Nanobody mutations at a tyrosine-bearing face of a Bacteroides DUF306 protein

A tyrosine on a β-strand marks the site considered here on the target, a DUF306 domain-containing protein from Bacteroides. Small serines and glycines lie around it, with a lysine on a nearby strand and an arginine-bearing loop to one side. The binder is a nanobody (VHH) of 116 residues. All structures are computed, and every effect on binding is a prediction from the modelled interface, not a measurement.

Target sequence, which may be one domain of the protein: MKKVSILIFTFCLILSSCATSKRAQQEVSITATQWKLITVATSSKELKPSEENPVTLKIENNQASGNSGCNYFSGPVELKEKSLKFGDLASTRKYCMESMEIENAVLKALSETDNYRIKDNKLELRKGSQTLATFAIAN

Starting nanobody: QVQLQESGGGLVQPGGSLRLSCAASGDIFSIVMMGWYRQSPGKQRELVATIDAGGNTNHVYSVKGRFTISRENAKNAWYLQMNSLKPEDTGVYYCHAFLRSLDHSWGQGTQVTVSS

In silico complex, binder last:
């Protein structure tokens, strides 16, 4: 009587373990996703874009494009597995006093990027193991 | 949607000149920046020059002083004047439109060959 109840309980625990594996696969692609900046690192601090001047990034067909808070930018990008390298980026030349610090930090971070990681639906642009900028999926 | 059509490519001797043209149609108002890219055999497509809606231009170092991007608003046309051409300028040249939606439009390309 008691031994049968223990075996049933153990069997239910095994089934719970199998059910956990159904959630193993969550994947966000870096391409065809529009990204919105959360933070970008400078030598001394992290910067956040203003809500009025969002920073965006999109990578598709070996081309990067976006807005750095004031100016639109575009240029070639090399993407192989986790390796990510932005080529020469061109941008529009509007002057936006309030956006200059974030714009400069973003363009510098792009230029220094050599790899990326996606974790918890966030894109991290990295140089070696150092995170240069973090993006969320744009709505 | 924006459609682009290039013309003006060809064969030219070193030191010669060519003028590439790009005609745009469709939603012209959506274009925030136009550019020319080129692709040499065995290499990735690379930027050559850009012009934004305010008329500000940028040229990569390897073509600065030799190539000039310009536009003609009345015709919705953009040009690349290429002077003092060198064999290393050989490649397929693409007109490029960058749209405010962050989408891109490309022409089909025009071949430029610089050789004796």
């Amino acid at each position: 009587m008691k031994k049968v109840s223990i075996l049933i309980f153990t069997f239910c625990l095994i089934l719970s373990s199998c059910a956990t594996s159904k959630r193993a696969q969550q994947e966000v692609s870096i391409t065809a996703t529009q990204w919105k900046l959360i933070t970008v690192a400078t030598s001394s601090k992290e910067l956040k874009p203003s809500e009025e001047n969002p920073v965006t990034l999109k990578i598709e067909n070996n081309q990067a494009s976006g807005n750095s808070g004031c100016n639109y930018f575009s240029g070639p990008v090399e993407l192989k597995e986790k390796s990510l390298k932005f080529g020469d980026l061109a941008s529009t030349r509007k002057y936006c006093m309030e956006s200059m610090e974030i714009e400069n930090a973003v363009l510098k971070a792009l230029s220094e990027t050599d790899n990326y990681r996606i974790k918890d639906n966030k894109l991290e642009l990295r140089k070696g193991s150092q995170t240069l900028a973090t993006f969320a999926i744009a709505n | 949607q924006v459609q682009l059509q290039e013309s003006g490519g060809g064969l030219v001797q070193p030191g010669g000149s060519l003028r590439l043209s790009c005609a745009a149609s469709g939603d012209i108002f959506s274009i925030v920046m136009m550019g020319w890219y080129r692709q040499s055999p065995g290499k990735q497509r690379e930027l050559v020059a850009t012009i934004d809606a305010g008329g500000n231009t940028n040229h990569v170092y390897s073509v600065k002083g030799r190539f000039t991007i310009s536009r003609e608003n009345a015709k919705n046309a953009w040009y690349l004047q290429m002077n003092s051409l060198k064999p290393e300028d050989t490649g397929v040249y693409y007109c490029h439109a960058f749209l405010r939606s962050l989408d891109h439009s490309w022409g089909q390309g025009t071949q430029v060959t610089v050789s004796s």

Numbering is sequential along each chain and follows no antibody scheme. In the starting model, the binder's CDR3 lies across the target's strands, reaching Lys58, Gln63, Ser65 and Tyr72. CDR1 meets Tyr72 and, together with CDR2, the target loop from Ala90 to Arg93. The binder's framework also takes part, with Tyr37 and Trp106 against target Gln63. Each round mutates the running best and is compared with it.

Round 1. H96Q + D103Y is disfavored by the calculation. In the starting design, binder His96 only grazes target Gln63 and Ser74, while Asp103 forms a salt bridge with target Lys58 and sits near the like charge of Glu60. The variant cannot be placed reliably on the target. Tyrosine removes the charge pair and adds bulk, which may be costly, but its effect cannot be separated from that of Gln96. The starting design is kept.

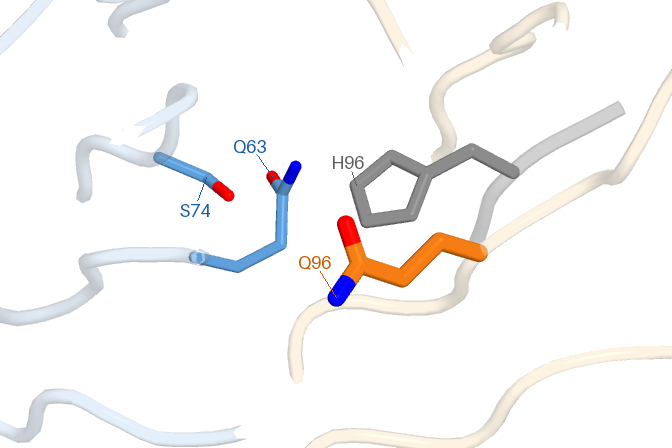
H96Q beside target Gln63 and Ser74, with the old side chain gray, the new one orange and target residues blue, as in all the close-ups. The close-ups each come from a single predicted structure, whose polar contacts are dashed; only those that persist from model to model count as bonds in the text.

Round 2. The calculation disfavors M33R + H96T. Binder Met33, in CDR1, rests against target Ala90 and Ser91, small uncharged residues that suit a flexible, nonpolar partner. Arginine would bring a charge to this patch, while threonine shortens the side chain at 96, near target Gln63 and Ser74. No dependable binding arrangement emerges, and either mutation could be responsible. Neither is carried forward.

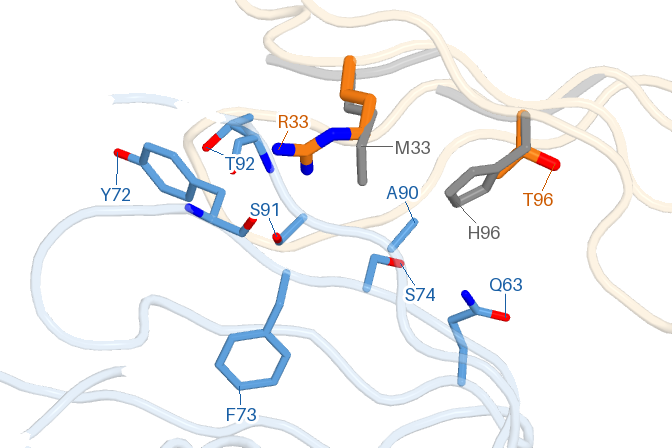
M33R + H96T laid onto the earlier design's pose, with target Gln63, Tyr72, Phe73, Ser74 and Ala90 to Thr92.

Round 3. L102I, on its own, is disfavored. Binder Leu102 in CDR3 nestles against target Gln34, Gly66 and Tyr72, and its backbone hydrogen-bonds to Ser65. With isoleucine, the position of the nanobody becomes uncertain. The two residues have the same size and similar hydrophobicity, but isoleucine branches at the β-carbon, next to the backbone. Shape therefore seems to matter here, and the starting design remains the running best.

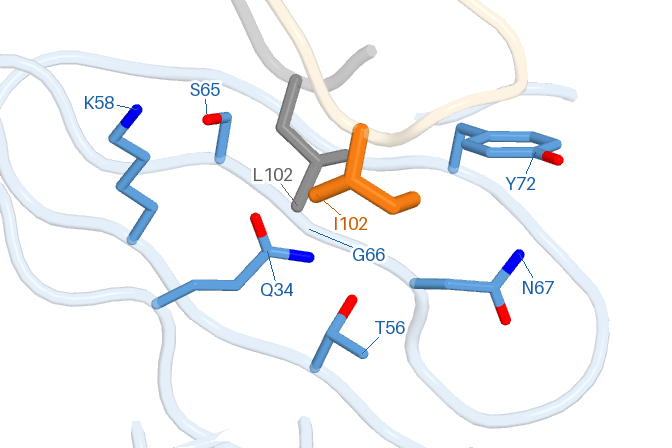
L102I among target Gln34, Lys58, Ser65, Gly66, Tyr72 and their neighbors.

Round 4. D52R + L102I is disfavored by the calculation. Binder Asp52 in CDR2 lies against target Thr92 and hydrogen-bonds to the backbone of Arg93. Arginine would replace this short acceptor with a long, positive donor, while isoleucine again removes the leucine beside target Tyr72. The modelled complex is unreliable, but L102I alone already has that effect, so little is learned about Arg52. Both mutations are dropped.

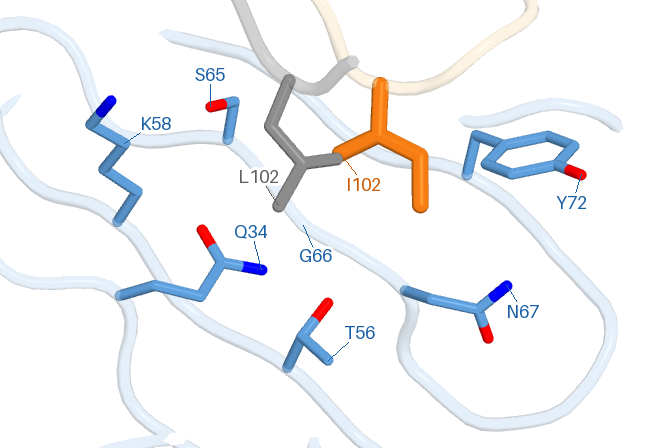
The L102I mutation of this pair, near target Gln34, Ser65, Gly66 and Tyr72.

Round 5. L99F is strongly favored by the calculation. Neither leucine nor phenylalanine at this CDR3 position makes lasting contact with the target, and binder Met33 even loses its contact with target Ser91, so direct contacts do not explain the gain. One possibility is that the aromatic ring steadies CDR3 from within the nanobody, helping to position its neighbors at 98 and 102. The L99F design becomes the running best.

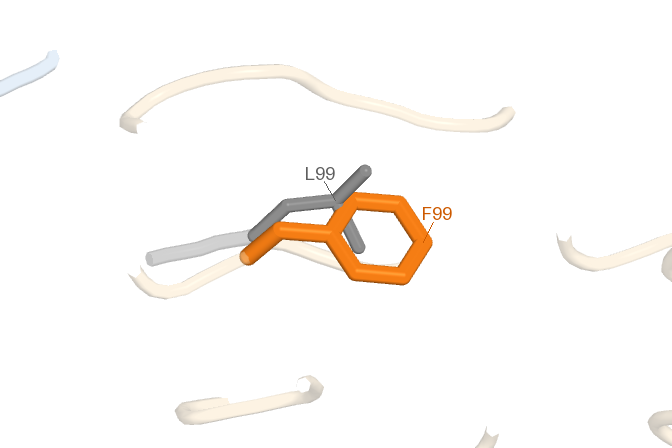
L99F, with no target residue close enough to be drawn.

Round 6. L102I, now on the Phe99 background, is strongly disfavored. In the running best, binder Leu102 fits against target Lys58, Gly66 and Tyr72, with backbone hydrogen bonds to Lys58 and Ser65. Isoleucine again leaves the model without a trustworthy placement. Because this residue engages the target through both side chain and backbone, β-branching could disturb the two together. Phe99 does not compensate, and leucine stays.

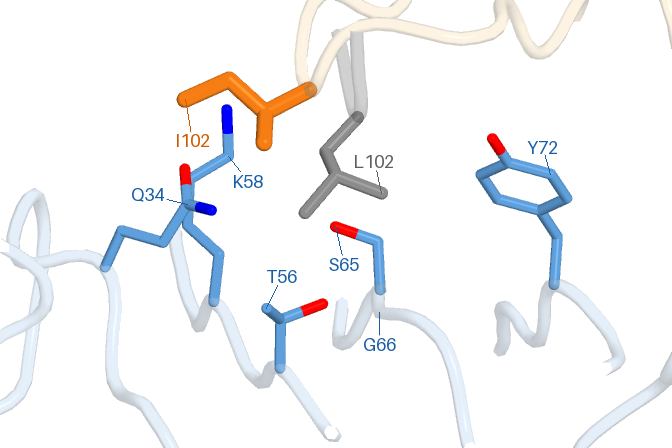
L102I laid onto the earlier design's pose, with target Gln34, Thr56, Lys58, Ser65, Gly66 and Tyr72.

Round 7. The calculation disfavors D52E. Binder Glu52 keeps the aspartate's contact with target Thr92 and its hydrogen bond to the Arg93 backbone, and binder Met33 regains target Ser91. The contacts thus offer no clear reason for the decline. Glutamate's extra methylene may simply make the same hydrogen bond more costly to hold, since a longer side chain has more freedom to give up. Asp52 is retained.

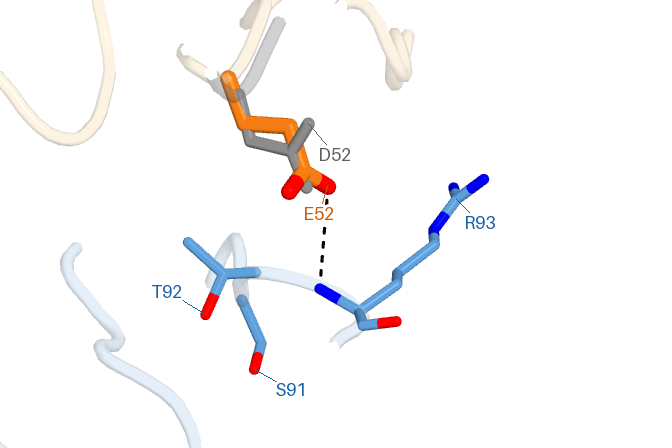
D52E beside target Ser91, Thr92 and Arg93.

Round 8. F29S + L102I is strongly disfavored by the calculation. Binder Phe29 in CDR1 has no persistent contact with the target, whereas Leu102 sits against target Lys58, Gly66 and Tyr72. The variant has no well-defined position on the target. This repeats the result of L102I alone on the same background, so the serine need not be invoked. The running best is unchanged.

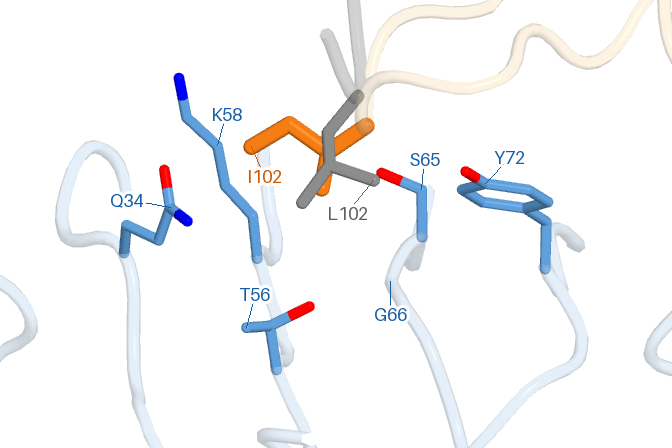
The L102I mutation of this pair, with target Lys58, Ser65, Gly66 and Tyr72 among the residues shown.

Round 9. The calculation strongly disfavors L102N. Binder Asn102 hydrogen-bonds to target Gln34 and the backbone of Gly66, but the leucine's close fit against Lys58, Gly66 and Tyr72 is gone, as are its backbone hydrogen bonds. Binder Asp103 also loses its salt bridge with Lys58. Asparagine branches where leucine does but is polar, and its new bonds apparently do not repay these losses. Taken with the isoleucine results, this suggests a need for both leucine's shape and its nonpolar surface. The mutation is discarded.

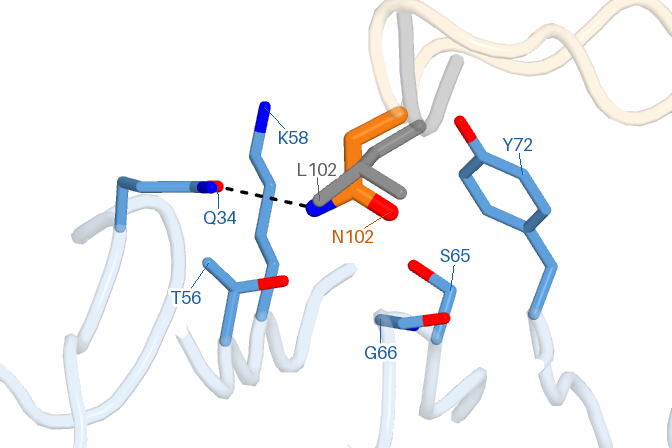
L102N near target Gln34, Thr56, Lys58, Ser65, Gly66 and Tyr72.

Round 10. G54E + F98L is favored by the calculation. In CDR2, binder Gly54 has no regular target partner, and glutamate there just reaches the oppositely charged target Lys94. In CDR3, Phe98 presses against target Ser65, Tyr72, Phe73 and Ser74, which the smaller leucine only brushes. Binder Met33 meanwhile gains contact with target Phe73, Ser74 and Ser91. Removing the ring may let the methionine settle onto the strand, and the glutamate may add some attraction, but neither mutation is tested alone. Both join Phe99 in the new running best.

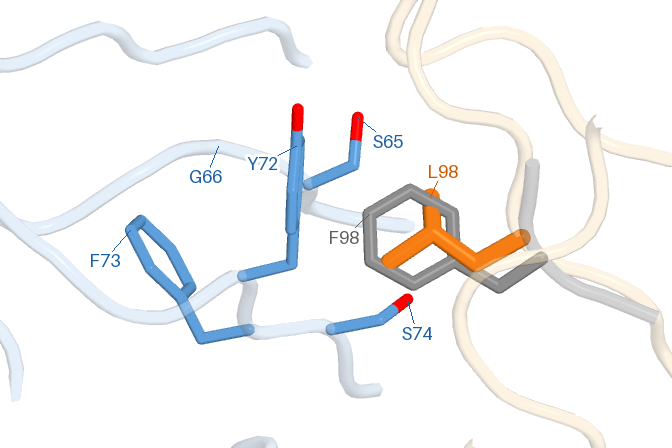
F98L over target Ser65, Gly66, Tyr72, Phe73 and Ser74.

Round 11. M33L + E54D is neutral in the calculation, or nearly so. Binder Met33 spans target Phe73, Ser74 and Ala90 to Thr92, whereas leucine reaches only Ala90 and Ser91. The shorter Asp54 gives up the faint contact with target Lys94, and binder Gln44 loses a hydrogen bond to the backbone of target Val77. Unless the mutations offset each other, these contacts appear to contribute little. The running best keeps Met33 and Glu54.

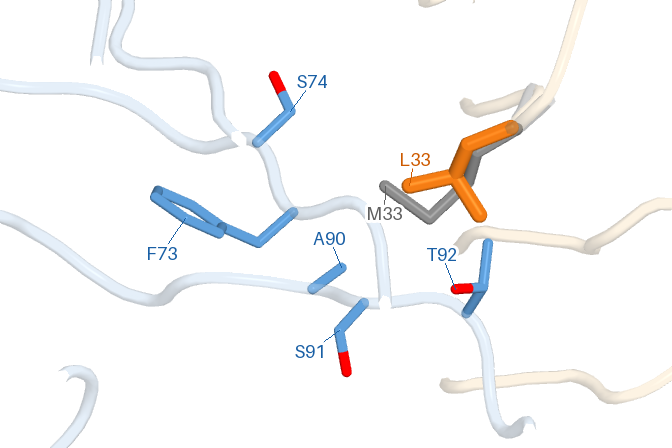
M33L beside target Phe73, Ser74, Ala90, Ser91 and Thr92.

Round 12. N56K leaves the calculated outcome about the same. Binder Asn56 in CDR2 leans on target Arg93, and lysine keeps that contact while adding a hydrogen bond to the arginine's backbone. Elsewhere, binder Leu47 gains contact with target Ala90, and binder Gln44 loses its bond to target Val77. The extra hydrogen bond brings no net gain, perhaps because it comes with a positive charge next to an arginine. The mutation is not adopted.

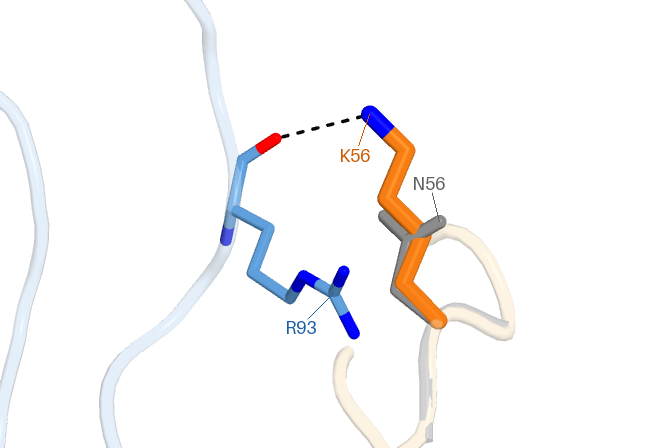
N56K beside target Arg93.

Round 13. D52N is disfavored by the calculation. Binder Asn52 still lies against target Thr92, but it hydrogen-bonds to that residue's backbone instead of to the backbone of Arg93. Binder Asn56 loses target Arg93 and Met33 loses target Ser74, although binder Asn58 gains a hydrogen bond to Arg93 and Leu47 reaches target Ala90. Since glutamate keeps the charge, asparagine keeps the length and both fare worse, the position seems to need a side chain that is both short and acidic. Asp52 stays.

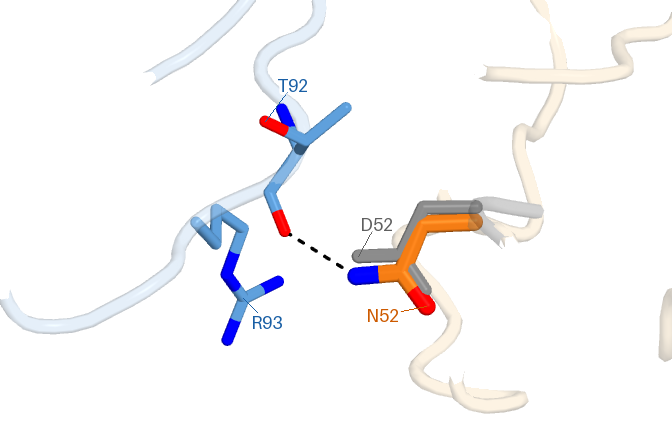
D52N beside target Thr92 and Arg93.

Round 14. N58K + S101N is neither favored nor disfavored to any clear degree. Binder Asn58 in CDR2 skims target Ala90 and Arg93, while the longer lysine lies against Ala90 and hydrogen-bonds to the backbone of target Leu89. At binder position 101 in CDR3, serine and asparagine both make only marginal contact with target Gln34. The new hydrogen bond may do little more than replace one with water. The running best stands.

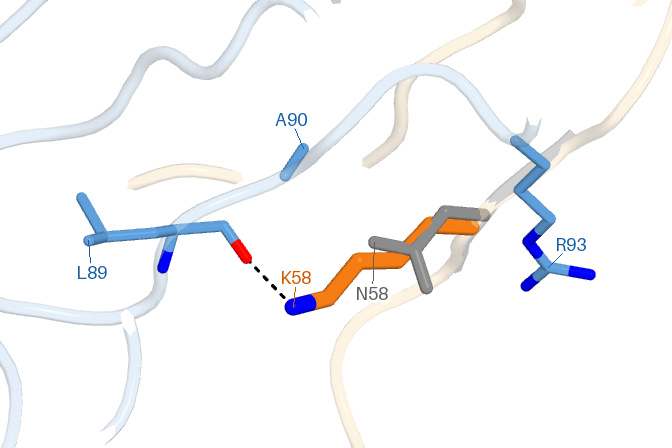
N58K near target Leu89, Ala90 and Arg93.

Round 15. L98P + D103L is strongly disfavored. Binder Leu98 lightly touches target Ser65 and Tyr72 to Ser74, and Asp103 pairs with target Lys58. The variant yields no credible arrangement on the target. Proline removes a backbone NH and could distort the base of CDR3, while leucine offers Lys58 no polar partner. Either could account for the decline, and neither is kept.

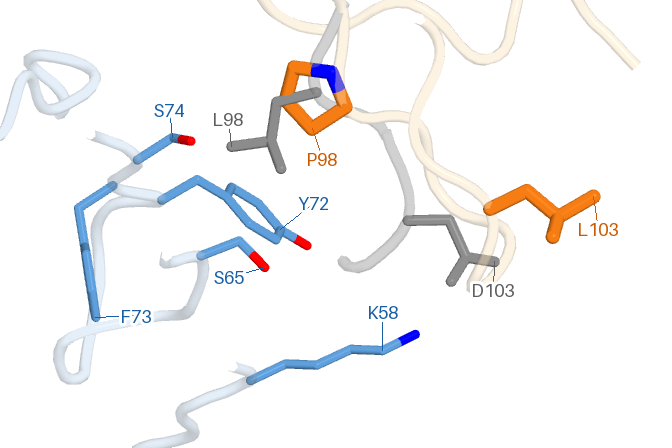
L98P + D103L laid onto the earlier design's pose, with target Lys58, Ser65, Tyr72, Phe73 and Ser74.

Round 16. The calculation is largely indifferent to M33L + D103N. Binder Leu33 again reaches only target Ala90 and Ser91, and Asn103 replaces the salt bridge to target Lys58 with a hydrogen bond. Binder Leu47 gains target Ala90, while Gln44 loses its bond to target Val77. A formal charge at 103 thus appears dispensable when a short polar group still meets the lysine. This fits the poorer outcomes with tyrosine and leucine there, although each came with another mutation. The running best is retained.

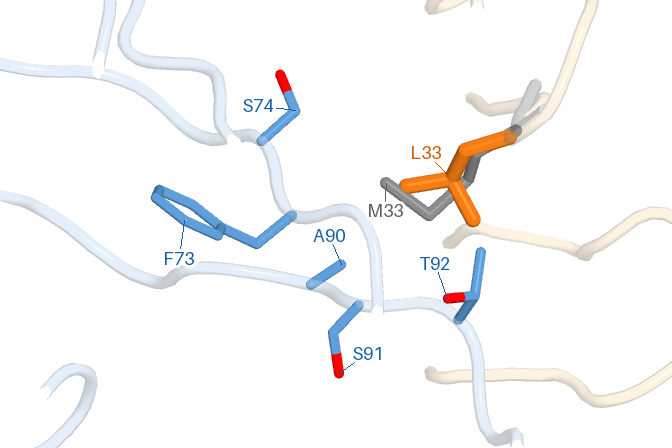
M33L near target Phe73, Ser74 and Ala90 to Thr92.

Round 17. F29S makes no appreciable difference to the calculation. Neither phenylalanine nor serine at this CDR1 position engages the target consistently. Although the background now differs, this supports the reading that L102I caused the decline in round 8. Phe29 is kept.

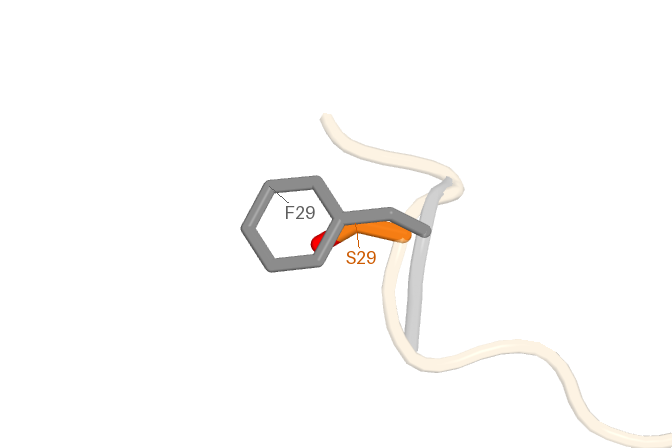
F29S, with no target residue near enough to be shown.

The best design overall is that of round 10, carrying G54E + F98L + L99F. The calculation strongly favors it over the starting nanobody and models its interface with confidence.

Final nanobody: QVQLQESGGGLVQPGGSLRLSCAASGDIFSIVMMGWYRQSPGKQRELVATIDAEGNTNHVYSVKGRFTISRENAKNAWYLQMNSLKPEDTGVYYCHALFRSLDHSWGQGTQVTVSS

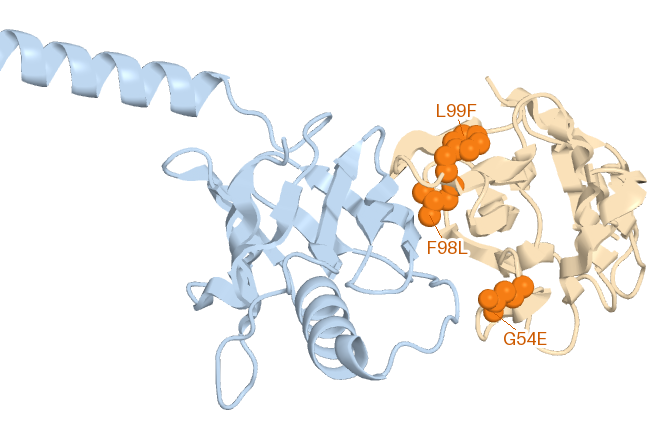
The whole final complex, with the target pale blue, the binder pale orange and side chains that differ from the start as orange spheres.

For this target, the predictions favor a CDR3 that sets Leu102 against target Gly66 and Tyr72, with its backbone bonded to Ser65, followed by a short polar partner for target Lys58 at 103, either aspartate or asparagine. In CDR2 they favor Asp52 against target Thr92 and the Arg93 backbone. Between these anchors, binder position 33 accepts a nonpolar methionine or leucine over target Ala90 and Ser91. Phenylalanine is strongly preferred to leucine at 99 despite lying off the interface, and Leu98 and Glu54 are favored as a pair. Binder Val32 and Arg100 meet target Tyr72, and Tyr37, His104 and Trp106 surround target Gln63, but these positions are untested.

The predictions argue against β-branched isoleucine or polar asparagine at binder position 102, and against lengthening or neutralizing Asp52. Arginine at 33, replacement of His96, proline at 98 and tyrosine or leucine at 103 also warrant caution, though they appear only in disfavored pairs. Extra hydrogen bonds from lysines at 56 or 58 bring no predicted gain in binding.